# A nanobody against the Veg protein

## The starting design

The starting design is a 122-residue nanobody (VHH) directed at the Veg protein from Bacillota. All structures here are computed, as is every verdict on whether a swap strengthens, weakens or preserves binding; nothing is measured.

Target sequence: MANNIVNIRQELSEQVGKEVKLTAYESRNRVVEHTGVLSNTYPSIFVIDLDSERDSVDRVSYSYIDVLTGSVELKFN

Starting binder: QVQLQESGGGLVQAGGSLRLSCAASGNTDGIYASGWYRQAPGKEREFVASISWDGDIKYADSVKGRFTISRDNAKNTVYLQMNSLKPEDTAVYYCAVVQQEGYDEDNINIYWGQGTQVTVSS

In silico complex, binder last:
């Protein structure tokens, strides 16, 4: 419901370290769901550390623009 | 800032089609993405489809295969072709754009149209 990138960035920065479920609507009719931890908020993007295999930590990043458009949805516990 | 005007909504029987249009005017520079969203009574506004400045297209699961977003840059207009409509598609449909005004990275906002009602009867 935030209408501005600053508000989204601020809201997410307050959630760093928390478990999150992310749904991304991607091109070619793909829908991706991720569960992980919001690990960082940068000026233009944020990073989710995914539940990964023990050899590595998978990470994904998205822009705050993706949250504005609703093509990425976040749900925190 | 940009100004948006939707059109093309109405009443249609299930299985029918409608085409929504969203005409942009005013300052149309700095648009990162345009999209369609909908809000049924008592529900939150939800994402339907978007098209980015570079032509990347995304759809919500509930509409993929039935709805098509497109853009005519010469007319500053974005369209939503809605086929195989279901009663569950009944909602107010809003167009929106995400726009950066000027060079201020913090001045990136979503701007909304007024909405157009789509009603699908069984």
């Amino acid at each position: 419901m935030a209408n501005n990138i600053v508000n989204i960035r601020q809201e997410l920065s307050e959630q760093v370290g928390k478990e999150v479920k992310l749904t991304a609507y991607e091109s070619r009719n793909r829908v991706v769901e991720h569960t992980g931890v919001l690990s960082n908020t940068y000026p233009s993007i944020f990073v989710i550390d995914l539940d990964s295999e023990r050899d590595s930590v998978d990470r994904v990043s998205y822009s705050y623009i993706d949250v504005l458009t609703g093509s990425v949805e976040l749900k925190f516990n | 800032q940009v100004q948006l005007q939707e059109s093309g909504g109405g009443l249609v029987q299930a299985g029918g089609s409608l085409r929504l249009s969203c005409a942009a005017s005013g300052n149309t520079d700095g648009i990162y993405a345009s999209g369609w969203y909908r809000q049924a009574p008592g529900k939150e506004r939800e994402f339907v489809a978007s098209i980015s400045w570079d032509g990347d297209i995304k759809y919500a699961d509930s509409v993929k295969g039935r709805f098509t977003i497109s853009r005519d840059n010469a007319k500053n207009t974005v369209y939503l072709q809605m086929n195989s409509l279901k009663p569950e598609d009944t909602a107010v449909y809003y167009c929106a754009v995400v726009q950066q005004e000027g060079y201020d990275e913090d001045n990136i906002n979503i701007y909304w149209g007024q909405g157009t009602q789509v009603t699908v009867s069984s």

Numbering runs sequentially along each chain and follows no antibody scheme.

The binder's CDR3 loop lies along the target's N-terminal stretch. Its I108 and I110 form backbone hydrogen bonds with the target's I5 and N3, while D106 makes a salt bridge with the target's R9. The binder's D106, I108 and N109 also hydrogen-bond to the target's N4.

The target's helical I65, L68 and T69 meet the binder's Y32, Y37, V98, I108 and I110. Further along, the binder's F47, K58, D61 and K64 reach the target's strands and loop between Y25 and V31.

Each trial modifies the running best, which is initially this design.

## Trial 1: I to M at position 110

Swap in M at position 110 and the binder is predicted to bind much like the running best. In CDR3, M110 keeps the backbone hydrogen bond to the target's N3 and rests against N3 and L68, as I110 does. A flexible nonpolar side chain apparently serves as well as a branched one. The binder's V98 loses the target's T69, and D106 its backbone bond to N4, at no evident cost. I110 stays.

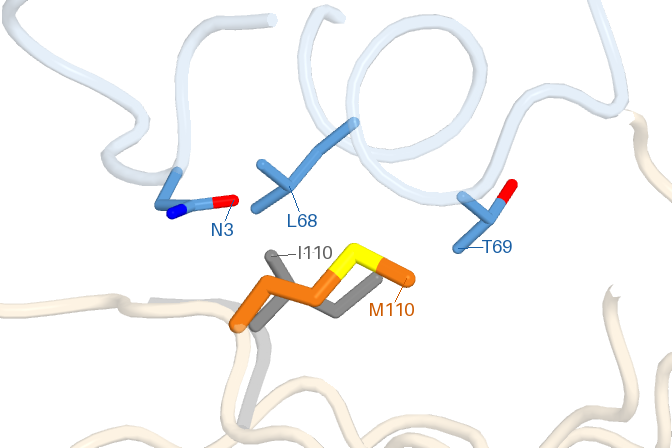
I to M at position 110, with the old side chain gray, the new one orange and the target's N3, L68 and T69 blue. The close-ups each come from a single predicted structure, whose polar contacts are dashed; the text counts only contacts that most of the models share.

## Trial 2: D to N at position 106, I to L at position 108

In simulations of the complex, this variant is predicted to bind less favorably than the running best. Its placement is uncertain, so we can reason only from the old contacts. N106 lacks the charge that pairs with the target's R9, and L108 reshapes the side chain lying against the target's I5 and I65. Either could matter, and neither is kept.

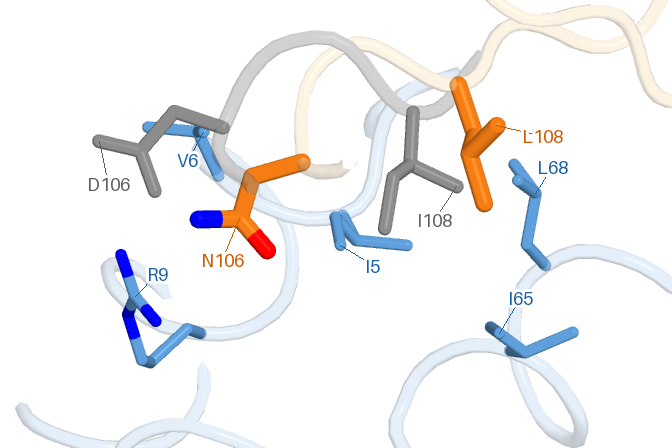
D to N at position 106 and I to L at position 108, with the target's I5, V6, R9, I65 and L68.

## Trial 3: V to I at position 98, D to T at position 106

What these swaps do to predicted binding is weaken it. No reliable arrangement of the complex emerges. I98 adds bulk where the binder's CDR3 meets the target's L68 and T69, while uncharged T106 cannot form the salt bridge to R9. Both are dropped.

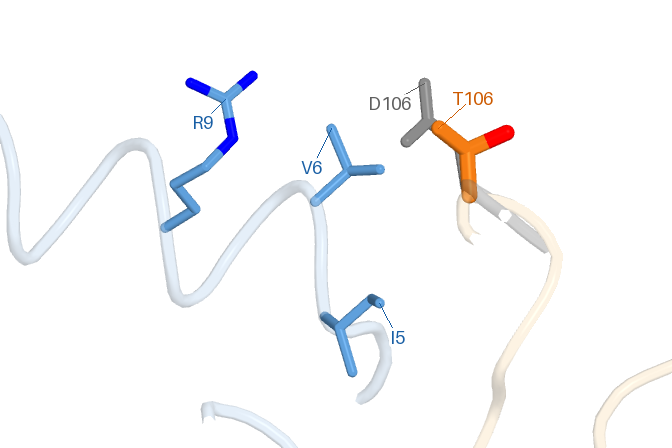
D to T at position 106, with the target's I5, V6 and R9.

## Trial 4: A to D at position 33, V to A at position 98

This pair seems to hurt modelled binding, and the binder's position becomes unclear. A33 in CDR1 only grazes the target's T69, so D33 may put a charge where water has little access. A98 shortens a side chain that covers the target's L68 and T69. The running best stands.

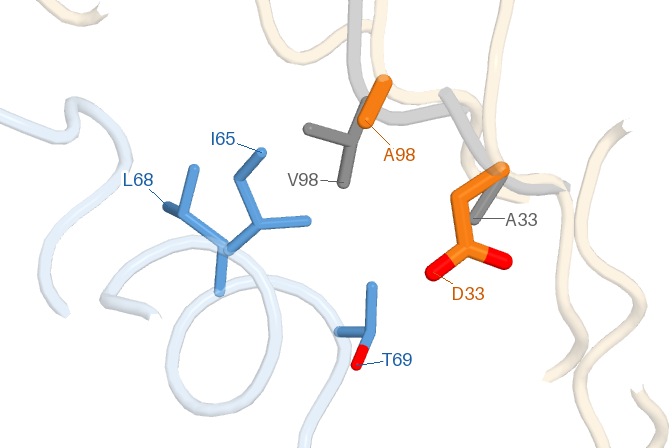
A to D at position 33 and V to A at position 98, laid onto the earlier design's pose, with the target's I65, L68 and T69.

## Trial 5: D to E at position 56, I to L at position 108

In terms of predicted binding, these swaps make the binder inferior to the running best. Again the model cannot place it reliably. D56 in CDR2 only brushes the target's S27, and E preserves its charge. L108 recurs from trial 2, hinting that branching matters beside the target's I5 and I65, though that swap is not isolated. Neither is adopted.

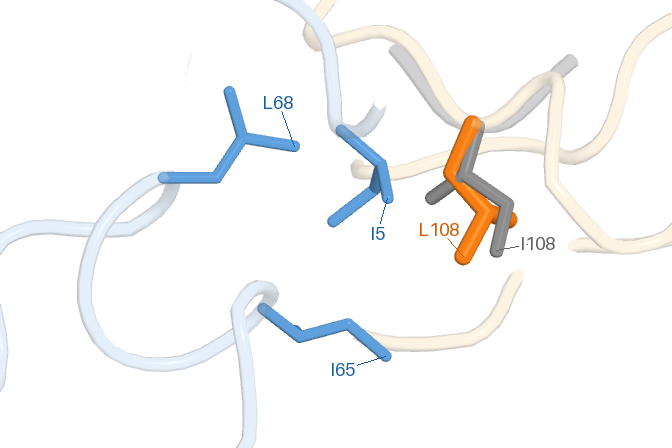
I to L at position 108, with the target's I5, I65 and L68.

## Trial 6: Y to T at position 32, I to N at position 108

Relative to the running best, this pair seems to disfavor complex formation in the model. Both original side chains lean on the target's I65. A small T and a polar N would plausibly cover it less well, but there is no trustworthy structure to check. Both are discarded.

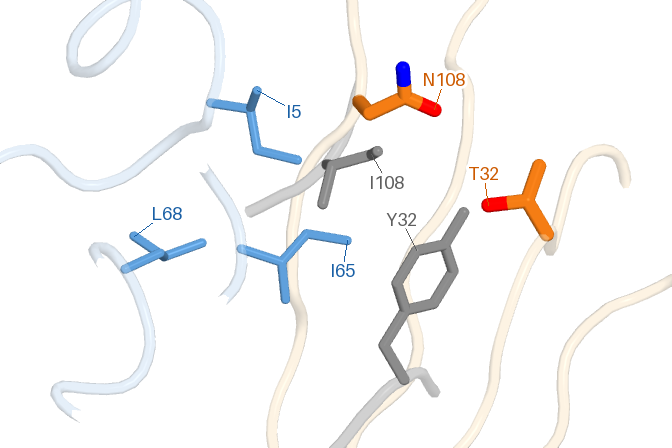
Y to T at position 32 and I to N at position 108, with the target's I5, I65 and L68.

## Trial 7: I to A at position 57, K to R at position 58

Swap in A57 and R58 and the design ends up a stronger predicted binder. In CDR2, I57 skims the target's E26, S27 and R28, whereas A57 skims only S27. R58 lies against the target's Y25 and E26, as K58 does. Its broad, charged end could suit these aromatic and acidic neighbors, but the contacts do not show which swap helps. The peripheral losses seen in trial 1 recur. This variant becomes the running best.

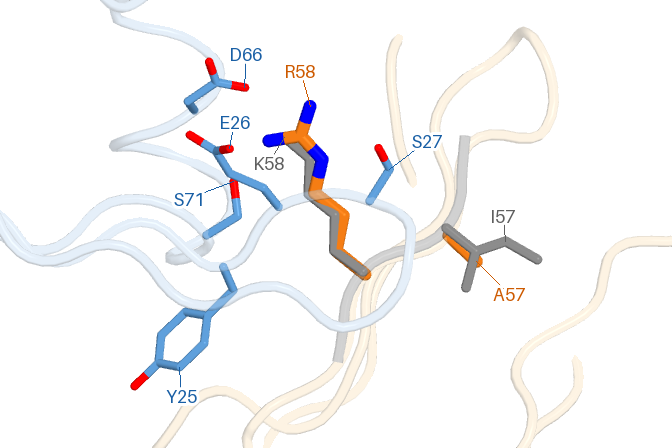
I to A at position 57 and K to R at position 58, with the target's Y25, E26, S27, D66 and S71.

## Trial 8: V to I at position 98, D to E at position 106

In simulations, this variant's computed binding is less favorable than that of the running best. Yet I98 touches the target's T69 as well as L68, and E106 retains the contact with V6 and the salt bridge to R9. The contacts do not explain the decline; perhaps one of the longer side chains fits awkwardly. Neither is kept.

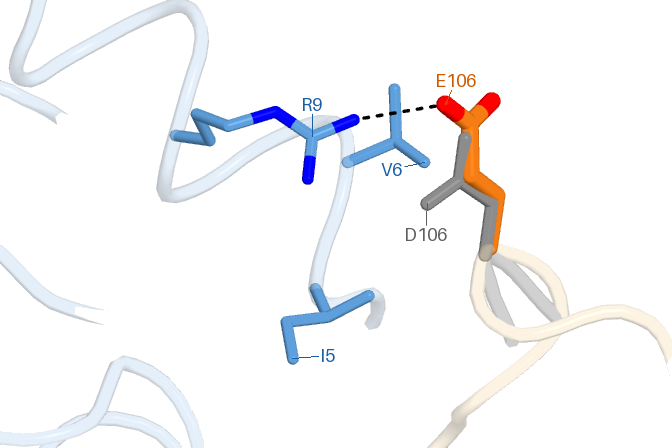
D to E at position 106, with the target's I5, V6 and R9.

## Trial 9: S to E at position 50, N to L at position 107

The predicted effect of these swaps is to weaken binding sharply, leaving no dependable placement. S50 in CDR2 sits just within reach of the target's S71, where a long, charged E may lack room. N107 makes no consistent target contact, though replacing it could disturb the shape of CDR3. Both are rejected.

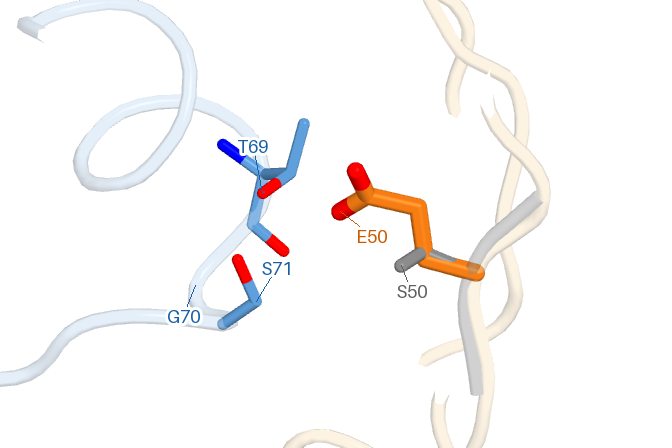
S to E at position 50, laid onto the earlier design's pose, with the target's T69, G70 and S71.

## Trial 10: D to S at position 106, I to L at position 108

This combination seems to hurt computed binding badly. The complex is too uncertain to read. S106 gives up the charge facing the target's R9, and L108 again alters the shape presented to the target's I5. Since the partner swaps also vary, we cannot apportion the loss. D106 and I108 remain.

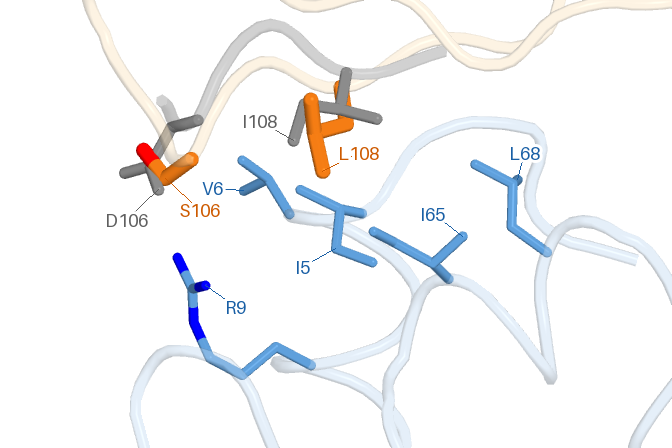
D to S at position 106 and I to L at position 108, with the target's I5, V6, R9, I65 and L68.

## Trial 11: Y to R at position 32, Y to F at position 59

For predicted binding, these swaps leave the binder on par with the running best. R32 still rests on the target's I65, presumably through its aliphatic stem. F59 in CDR2, like Y59, only grazes the target's Y25 and N29, so the hydroxyl looks dispensable. The binder's I108 and N109 lose their hydrogen bonds to the target's N4 without apparent penalty. The running best is unchanged.

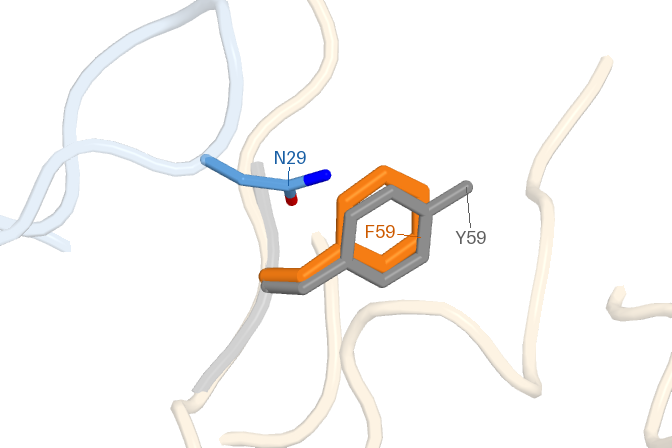
Y to F at position 59, with the target's N29.

## Trial 12: S to Y at position 52

Relative to the running best, Y52 seems to favor complex formation in the model. S52 in CDR2 has no lasting contact with the target, whereas Y52 hydrogen-bonds to the target's D66, T69 and S71. The ring probably carries its hydroxyl across a gap that S cannot span. The bonds from the binder's I108 and N109 to the target's N4 disappear here too. This gain belongs to a single swap, and Y52 is carried forward.

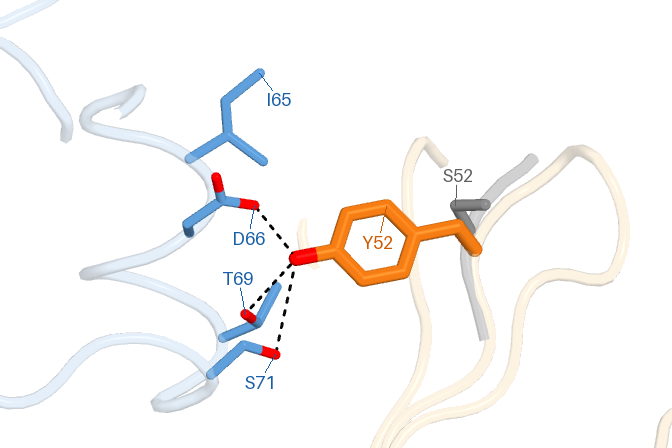
S to Y at position 52, with the target's I65, D66, T69 and S71.

## Trial 13: E to P at position 105, N to Y at position 109

Swap in P105 and Y109 and the binder is expected to bind more strongly. E105 brushes the target's I5, while P105 stays clear of the target. Y109 lies against the target's N4, as N109 now does. P may stiffen CDR3, and the ring of Y may cover N4 more fully, but their contributions are not separated. Both join the running best.

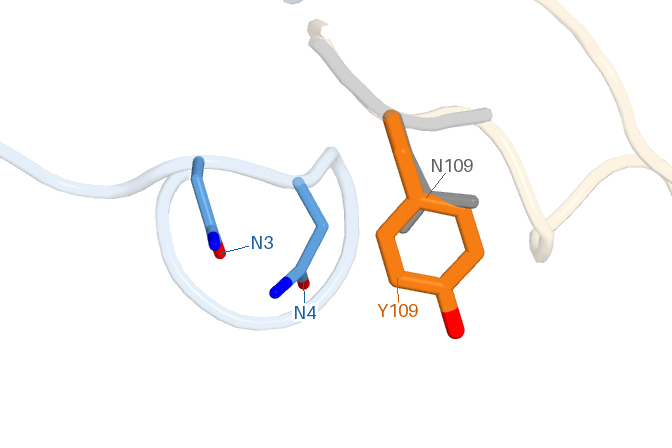
N to Y at position 109, with the target's N3 and N4.

## Trial 14: Y to D at position 103

In simulations, the D103 variant is predicted to bind about as favorably as the running best. Neither residue at this CDR3 position engages the target consistently, which probably explains why such different chemistry is tolerated. Y103 stays.

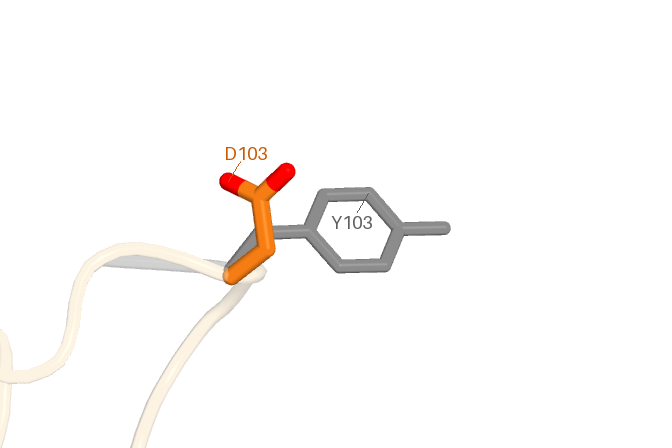
Y to D at position 103, with no target residue near enough to be drawn.

## Trial 15: Y to L at position 52, I to S at position 108

What this pair does to predicted binding is weaken it greatly. L52 has no hydroxyl and loses the hydrogen bonds to the target's D66, T69 and S71. S108 keeps its backbone bond and contact with the target's I5 but no longer reaches I65.

A salt bridge that the running best now makes between its R58 and the target's D66 also vanishes. New contacts from the binder's Y32 and V98 to the target's T69 evidently do not compensate. Both swaps are dropped.

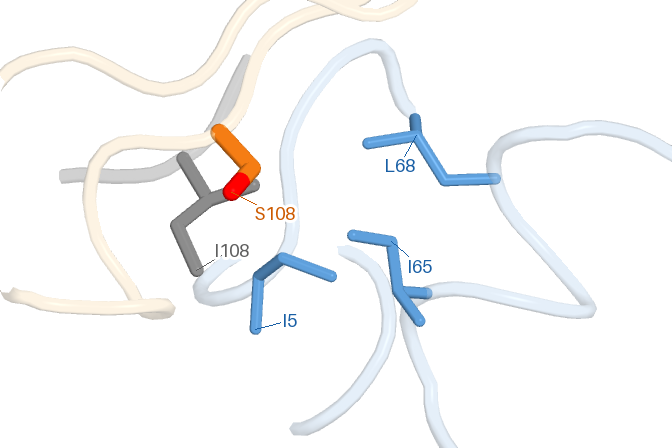
I to S at position 108, with the target's I5, I65 and L68.

## Trial 16: D to W at position 56

This swap seems to hurt modelled binding severely, and no convincing complex is found. D56 makes only slight contact with the target's S27, yet the position is evidently sensitive. The bulky W may crowd the target or distort CDR2, or the lost charge may matter. D56 remains.

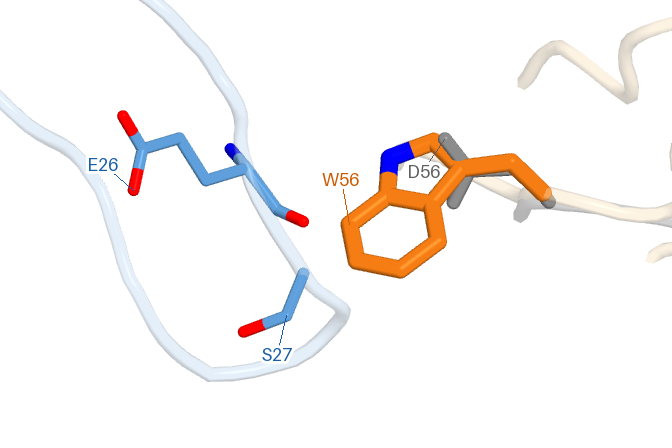
D to W at position 56, with the target's E26 and S27.

## Trial 17: A to Y at position 33, A to T at position 57

In terms of predicted binding, these swaps make the binder far inferior to the running best. Y33 presses on the target's T69, which A33 only grazes, and T57 loses the light contact of A57 with the target's E26 to R28.

The binder shifts: its F47 leaves the target's Y25 and G70, and its Y52 loses the bond to D66. A plausible reading is that the new ring wedges the partners out of register, although T57 may contribute. Neither is kept.

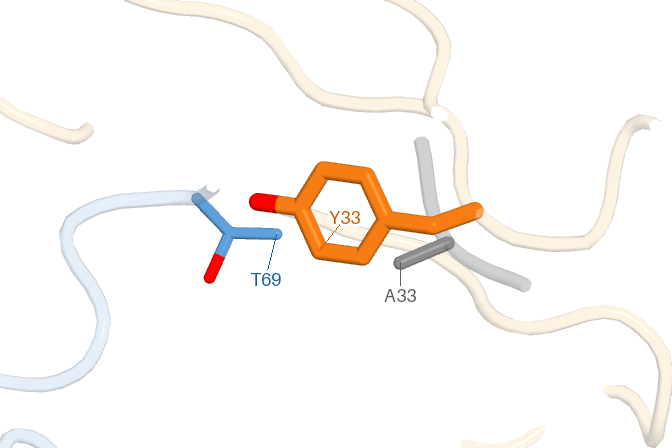
A to Y at position 33, with the target's T69.

## Trial 18: I to W at position 108, I to N at position 110

Relative to the running best, this pair seems to disfavor the modelled complex. W108 preserves the contacts with the target's I5 and I65. N110 preserves those with N3 and L68 and adds a hydrogen bond to the L68 backbone. The binder's Y52 and V98 gain contact with the target's T69, but R58 loses its salt bridge to D66.

That loss, the bulk of W or the cost of burying a polar N could outweigh the additions. Both I residues stay.

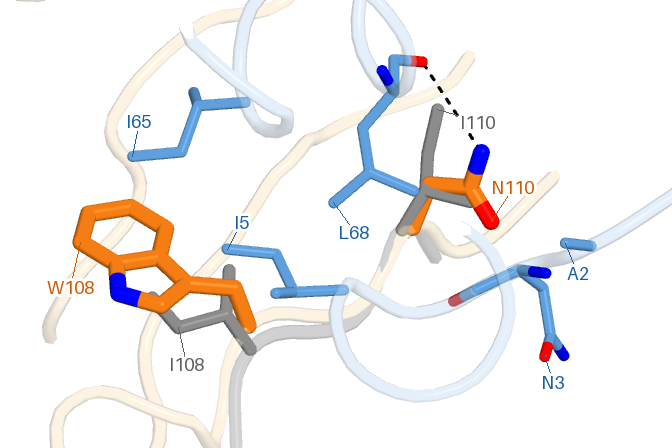
I to W at position 108 and I to N at position 110, with the target's A2, N3, I5, I65 and L68.

## Trial 19: Y to L at position 32, I to L at position 110

Swap in L at both positions and predicted binding ends up about level with the running best. L32 only brushes the target's I65. L110 keeps its backbone bond and contact with the target's N3 but leaves L68, while the binder's Y52 settles against T69. Both positions appear to have some latitude. Neither swap is carried forward.

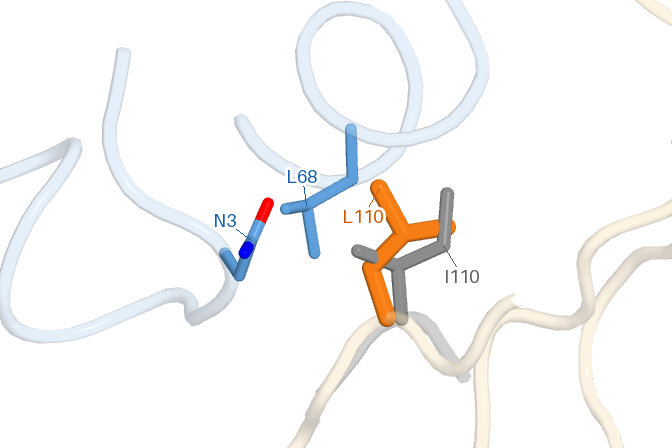
I to L at position 110, with the target's N3 and L68.

## The resulting design

The overall best is the design from trial 13, carrying S to Y at position 52, I to A at 57, K to R at 58, E to P at 105 and N to Y at 109. Its predicted binding is far better than that of the start, though the modelled interface is only moderately certain.

Final binder: QVQLQESGGGLVQAGGSLRLSCAASGNTDGIYASGWYRQAPGKEREFVASIYWDGDARYADSVKGRFTISRDNAKNTVYLQMNSLKPEDTAVYYCAVVQQEGYDPDNIYIYWGQGTQVTVSS

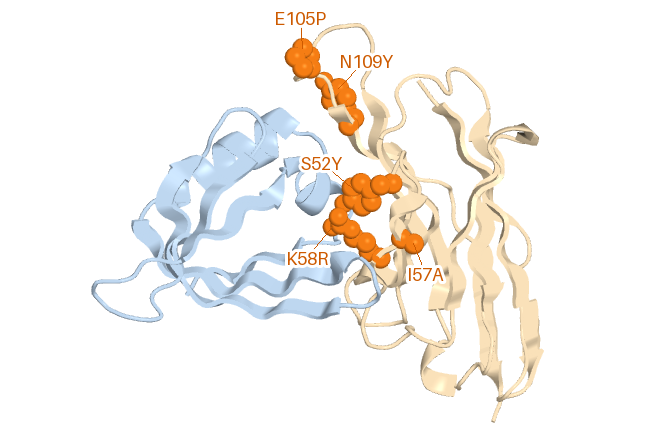
The whole final complex, with the target pale blue, the binder pale orange and side chains that differ from the start as orange spheres.

## What this target wants from a binder

The predictions favor a CDR3 whose backbone pairs with the target's N3 and I5, with I108 against I5 and I65, V98 against L68, and D106 facing R9. Every replacement at these binder positions fares worse, though always alongside another swap. Position 110 accepts nonpolar I, M or L, and position 32 tolerates Y, R or L.

In CDR2, the clearest computed gain comes from Y52, whose hydroxyl can reach the target's D66, T69 and S71. R58, near the target's Y25, E26 and D66, is favored together with A57, as is the CDR3 pair P105 and Y109. The framework's Y37, F47, D61 and K64 support the interface throughout the improved designs but are never varied.

The predictions argue against W at binder position 56 and, less directly, against large or charged side chains at 33 and 50. They also caution against pursuing extra contacts for their own sake: variants that gain contact with the target's T69 while losing bonds to D66 are all predicted to bind less well.